# Fitting a nanobody to the helical face of a RelE/ParE toxin

An arginine projected from an alanine-rich helix, a long charged side chain among small neighbours. It belonged to the target, a type II toxin-antitoxin system toxin of the RelE/ParE family from Streptomyces, and the binder facing it was a 118-residue nanobody. All structures and binding effects described here were computed, and only experiments could confirm them.

Target sequence: MTGWEFEYDGHALASWSALPAEQRLHLDGIAARLVAAAEVKYPDDPEYGDPGVSALLQVAETPWVVSYQLHRPRRRVYIVQILGPSA

Starting nanobody: QVQLVESGGGLVQAGGSLRLSCAASGSTSSIIGYGWYRQAPGKQRDFLAVITSLGRTFYADSVKGRFTISRDNAKNTAYLQMNSLKVEDTAVYYCAAWTLENLDGGYWGQGTQVTVSS

A model of the two together, with the target as the first chain:
């Protein structure tokens, strides 16, 4: 059984990869805290018939706004967009 | 609602080890995770490590293998074991904690100075 993890997906991966190392590490810290939250909020698999994929969610930590989705069957936090002053 | 106090900082020679502690008080049962960060003068605050309520750990590449985050839930305390210290590890080290209702900002300690001399 795999635990929760995060992945940068699509355009967010491209954005993250283009950032300086310090900024990439900062975003990884934000992503890790989203995993910590998902572990507490969704300890179980979704109910039968529930796809278990969240709406688009956001978290902010200046200067960043991070958009993400929770995929409960895969136990993944997908980072789908990163917005910041130099991104 | 949550207060954090770091301790264990100080002066250490390169190659040495140091263990930092982060004591949490207040609404500690709502903490979903702890993190360690550091900030050197003139630099941005760097992410170092996160430990979740289930004991899962995530590390910055720059400290992987040298630093270990852990927690003792009975004492409401998180730790950072720092081994093989280098002069570039010199910084103020901060503990953070998050709850589901305070995930954006979190709770932060005042910091503890770590100075690594050659």

Residues are numbered sequentially along each chain, without an antibody numbering scheme. Each variant carried one substitution and was compared with the template, the best design up to that point.

The arginine was target R33, and it met nanobody residues Y37, W98 and L103. Farther along the helix, target A36, A37 and V40 faced CDR1, while CDR2 reached target E39 and the strand carrying E5 and F6.

## CDR1 and CDR2 along the helix

Against the target, I32→L made for a much worse predicted binder. In the template, this CDR1 isoleucine rested against target A36, A37 and V40, whereas the leucine variant could not be docked with confidence. Leucine is just as greasy but branches one carbon farther from the backbone, which suggested that this patch was sensitive to shape.

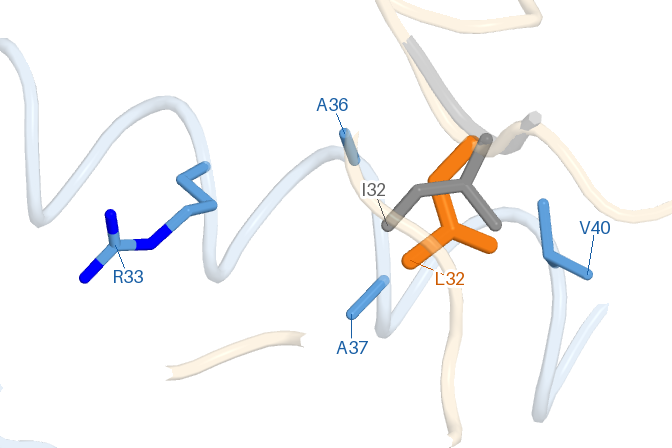
I32→L beside target R33, A36, A37 and V40, with the old side chain in gray, the new one in orange and target residues in blue. Dashes in these pictures mark polar contacts in a single prediction; a bond that most other predictions lack is treated as absent in the text.

The call on S53→D was weaker predicted binding than the template's. The CDR2 serine had only grazed target E39 and V40, and the aspartate left the binding position uncertain. A negative charge so close to a glutamate and a valine may have brought repulsion without any compensating partner.

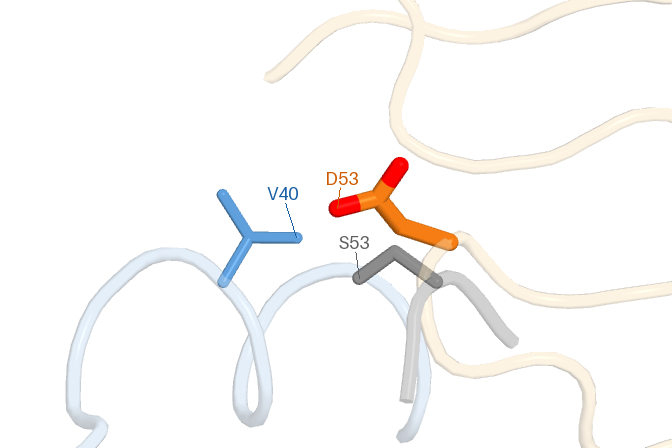
S53→D near target V40.

## The arginine, the CDR2 pocket and the alanine patch

In the W98→Y variant, the nanobody's modelled hold on the target was weaker. Tyrosine kept this CDR3 position against target R33, but nanobody L103 lost touch with that arginine, and nanobody R56 lost its salt bridge to target E39. New contacts from R56 to target G3 and from nanobody L100 to target K41 apparently did not make up the difference.

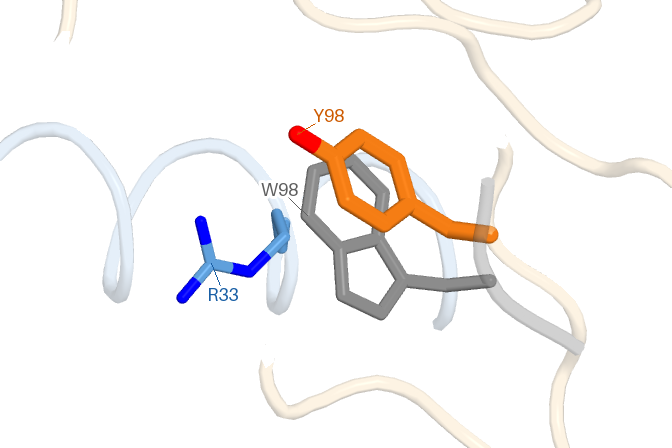
W98→Y next to target R33.

For the F58→V variant, predicted binding deteriorated sharply. The CDR2 phenylalanine had filled a hydrophobic pocket formed by target F6, A32 and V35, bridging strand and helix. With valine, no reliable complex emerged, plausibly because so short a side chain could not span the pocket.

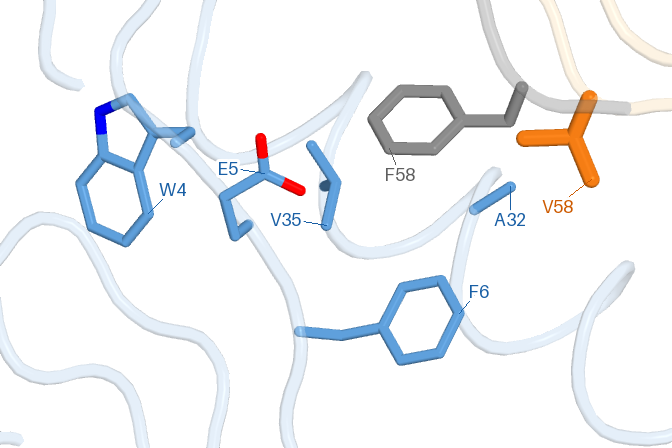
F58→V among target W4, E5, F6, A32 and V35.

I32→D gave a far poorer binder in the predictions. The isoleucine's contacts with target A36, A37 and V40 gave way to an uncertain docking. Aspartate is costly to strip of water, and those nonpolar side chains offered nothing in return. With the leucine result, this suggested that the patch needed both the right shape and a hydrophobic partner.

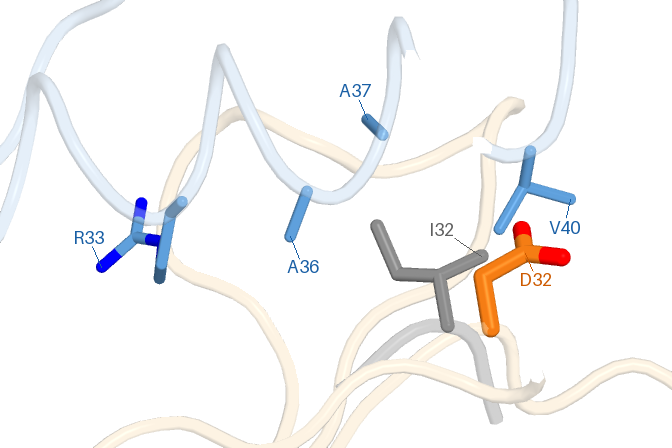
I32→D facing target R33, A36, A37 and V40.

Relative to the template, F58→Y was predicted to weaken binding greatly. Tyrosine retained the ring that had sat among target F6, A32 and V35, yet the variant had no dependable binding position. The pocket may have lacked either room or a hydrogen-bonding partner for the added hydroxyl.

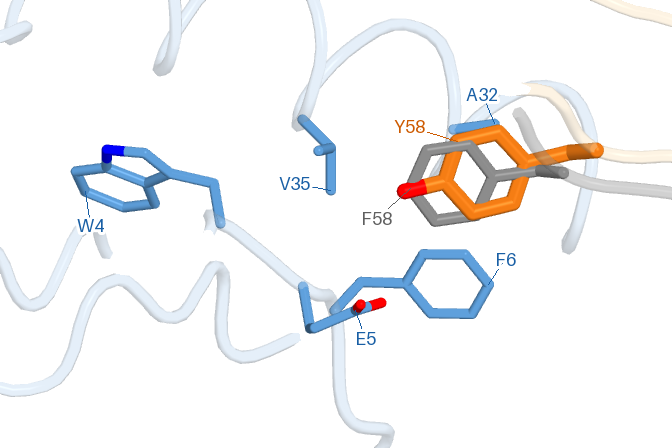
F58→Y with target W4, E5, F6, A32 and V35.

With F58→H, the computed grip on the target loosened. Histidine still touched target A32 but no longer reached F6 or V35, and nanobody Y37 lost its hydrogen bond to target R33. The smaller, more polar ring seemed to fill only part of the pocket.

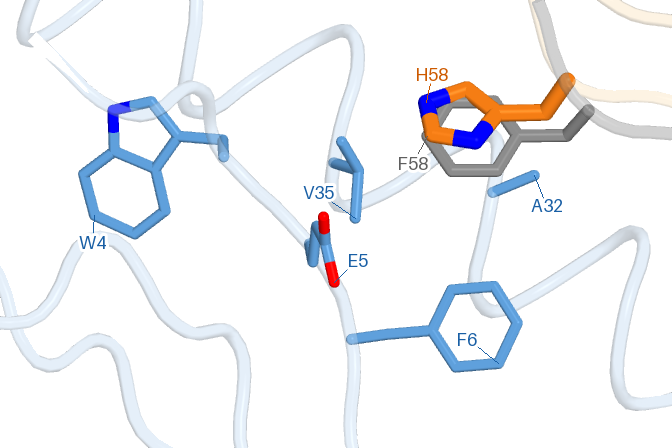
F58→H with target W4, E5, F6, A32 and V35.

For the V50→L variant, predicted binding improved. Valine at this CDR2 position had touched only target A32, while the longer leucine reached R33 as well. The added nonpolar contact probably outweighed the loss of the hydrogen bond from nanobody Y37 to R33. V50→L was carried forward into the template.

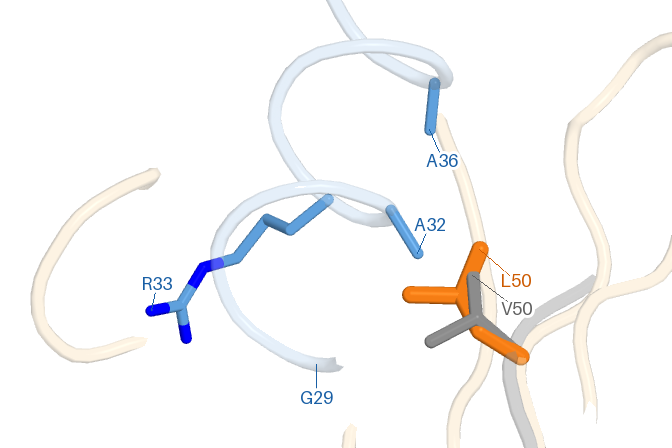
V50→L alongside target G29, A32, R33 and A36.

Against the target, F58→D produced a much worse modelled binder. The contacts with target F6, A32 and V35 were replaced by a complex too uncertain to interpret. A short, charged side chain was presumably ill suited to a greasy pocket, especially with target E5 nearby.

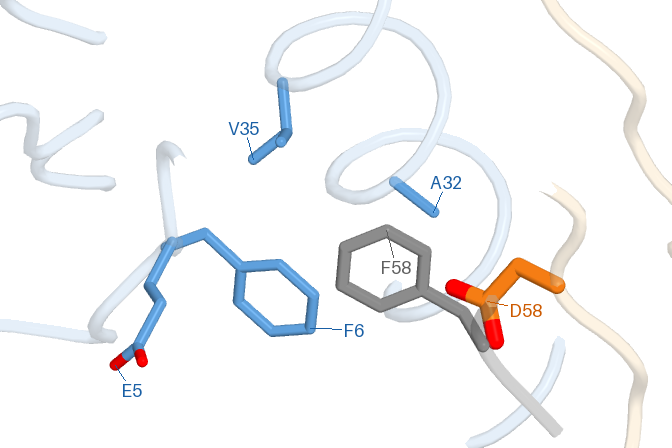
F58→D near target E5, F6, A32 and V35.

The verdict on F58→L was a drop in predicted binding. Leucine lost all three of the ring's partners, target F6, A32 and V35, and touched target D28 instead. Being hydrophobic was apparently not enough to keep a side chain seated here.

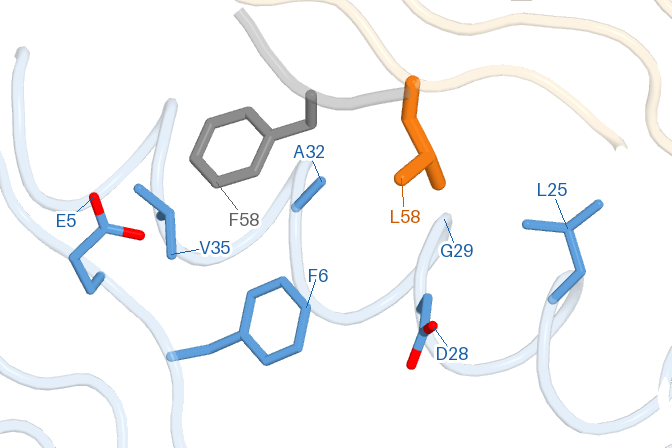
F58→L with target E5, F6, L25, D28, G29, A32 and V35.

## CDR3 and the CDR2 core

In the L100→F variant, the expected hold on the target was weaker. The CDR3 leucine had touched target A37, and phenylalanine added K41. Elsewhere, however, nanobody L50 parted from target R33, T52 lost its close packing with E39, and F58 lost F6. The bulkier ring may have gained its local contact by shifting CDR2 out of place.

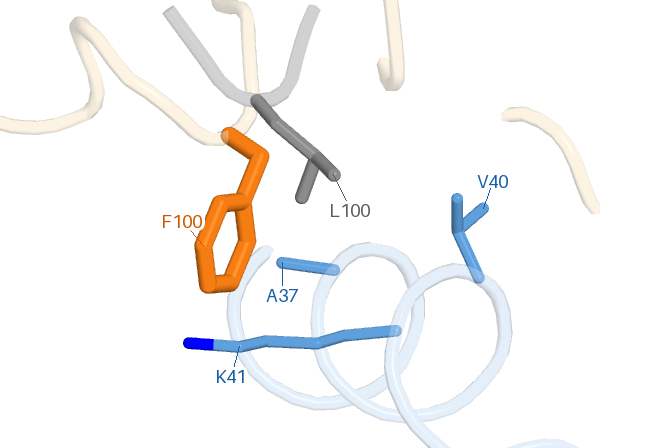
L100→F beside target A37, V40 and K41.

For the W98→F variant, computed binding improved, and the substitution joined V50→L in the template. Phenylalanine lay against target R33 as tryptophan had. Nanobody F47 gained target D28 and L100 gained K41, while R56 lost its hydrogen bond to the backbone of target W4.

A compact, nonpolar ring may have let the surfaces settle together better. Tyrosine's hydroxyl could explain its different result, although it had been tried before V50→L was present.

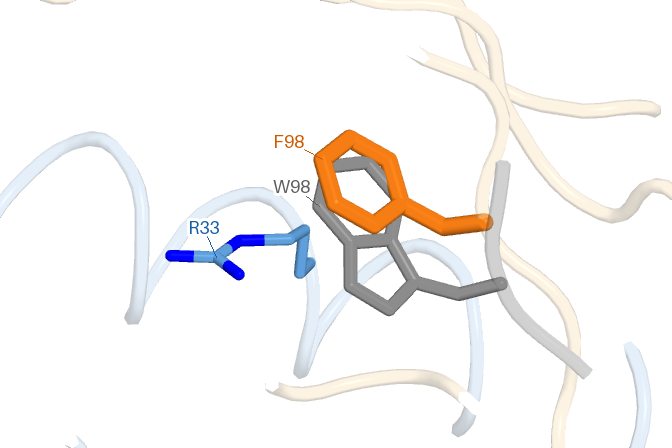
W98→F next to target R33.

L50→R made for a far worse predicted binder. Leucine had nestled against target A32 and R33, and with arginine the nanobody could not be placed reliably. A long, positively charged side chain would probably have been crowded against the helix and repelled by R33.

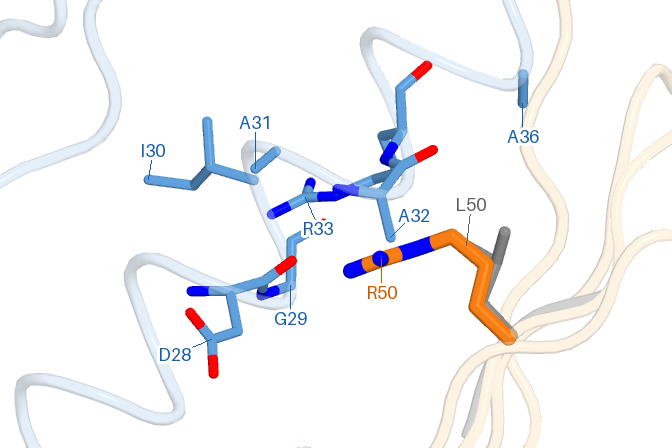
L50→R, laid onto the earlier design's pose, with target D28, G29, A32, R33 and A36.

F58→L, now in the template containing F98, was judged to weaken predicted binding severely. This time leucine kept target A32 but again missed F6 and V35, and nanobody F47 lost target D28. Nanobody R56 regained its hydrogen bond to the W4 backbone and nanobody D104 touched target V59, but neither seemed to compensate for the underfilled pocket.

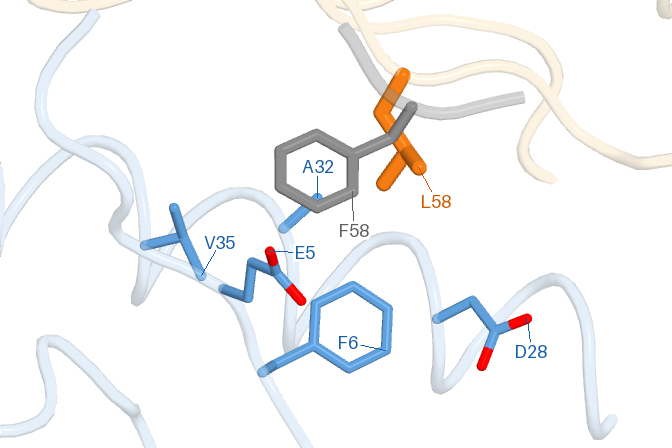
F58→L in the F98 template, with target E5, F6, D28, A32 and V35.

In the D104→I variant, the modelled hold on the target was stronger. The CDR3 aspartate had contributed a backbone hydrogen bond to target R33. Isoleucine kept that bond and added contacts with V59 and E61 on a target strand. The gain probably came from covering the valine while removing a negative charge near the glutamate. D104→I entered the template.

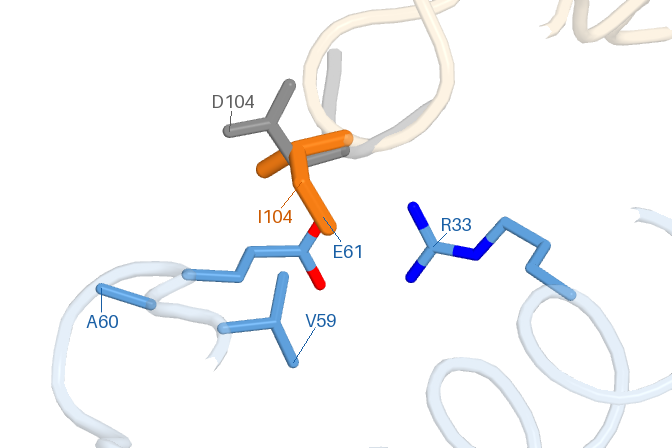
D104→I with target R33, V59, A60 and E61.

For the F98→L variant, predicted binding deteriorated. Leucine still touched target R33, but nanobody L103 lost its backbone hydrogen bond to that arginine and gained contact with target L34. Nanobody F47 traded target D28 for L25, which nanobody A60 also reached. A flat ring may have supported R33 and the neighbouring loop better than a branched chain could.

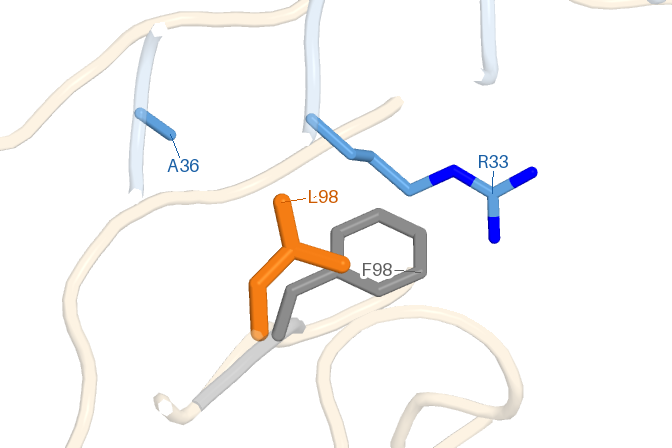
F98→L beside target R33 and A36.

Against the target, F58→I yielded a much worse computed binder. Isoleucine preserved the contacts with target A32 and V35 but lost F6. The size of the drop suggested that reaching the target's own aromatic ring was an important part of this position's job.

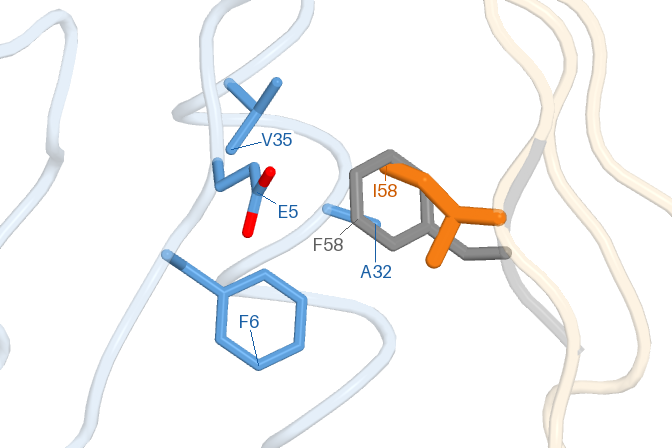
F58→I among target E5, F6, A32 and V35.

## The assembled interface

The best design combined V50→L + W98→F + D104→I. It was predicted to bind far better than the starting nanobody, and its interface was modelled with confidence.

Final nanobody: QVQLVESGGGLVQAGGSLRLSCAASGSTSSIIGYGWYRQAPGKQRDFLALITSLGRTFYADSVKGRFTISRDNAKNTAYLQMNSLKVEDTAVYYCAAFTLENLIGGYWGQGTQVTVSS

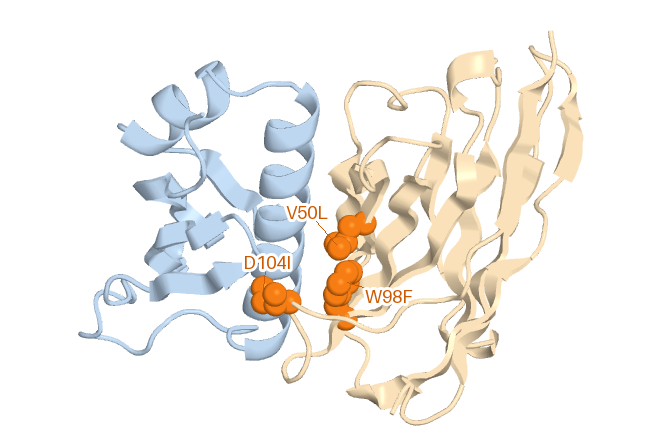
The whole final complex, with the target in pale blue, the nanobody in pale orange and the side chains that differ from the start as orange spheres.

## What this target wants from a binder

The predictions favored nonpolar side chains closely fitted to the helix and its flanking strands. Nanobody position 58 needed phenylalanine to span target F6, A32 and V35, since every aliphatic, polar or charged replacement tried there scored worse. Position 32 favored isoleucine against target A36, A37 and V40. Position 50 did best with leucine over target A32, although its extra contact with R33 was absent from the final model.

Around target R33, the predictions favored phenylalanine at nanobody position 98, accompanied by backbone hydrogen bonds from positions 103 and 104. Isoleucine at 104 extended the interface to target V59 and E61, and leucine at 100 covered A37 and K41. On the polar side, nanobody T52 and the backbone of L54 hydrogen-bonded to target E39, and R56 formed a salt bridge with E5, though none of these three positions was varied.

The things to avoid, by these predictions, were charges at nanobody positions 32, 50 and 58, aspartate at 53 or 104 near the target's glutamates, a hydroxyl on the ring at 58 or 98, and a bulky ring at 100. An added contact was worth having only when the rest of the interface stayed well seated.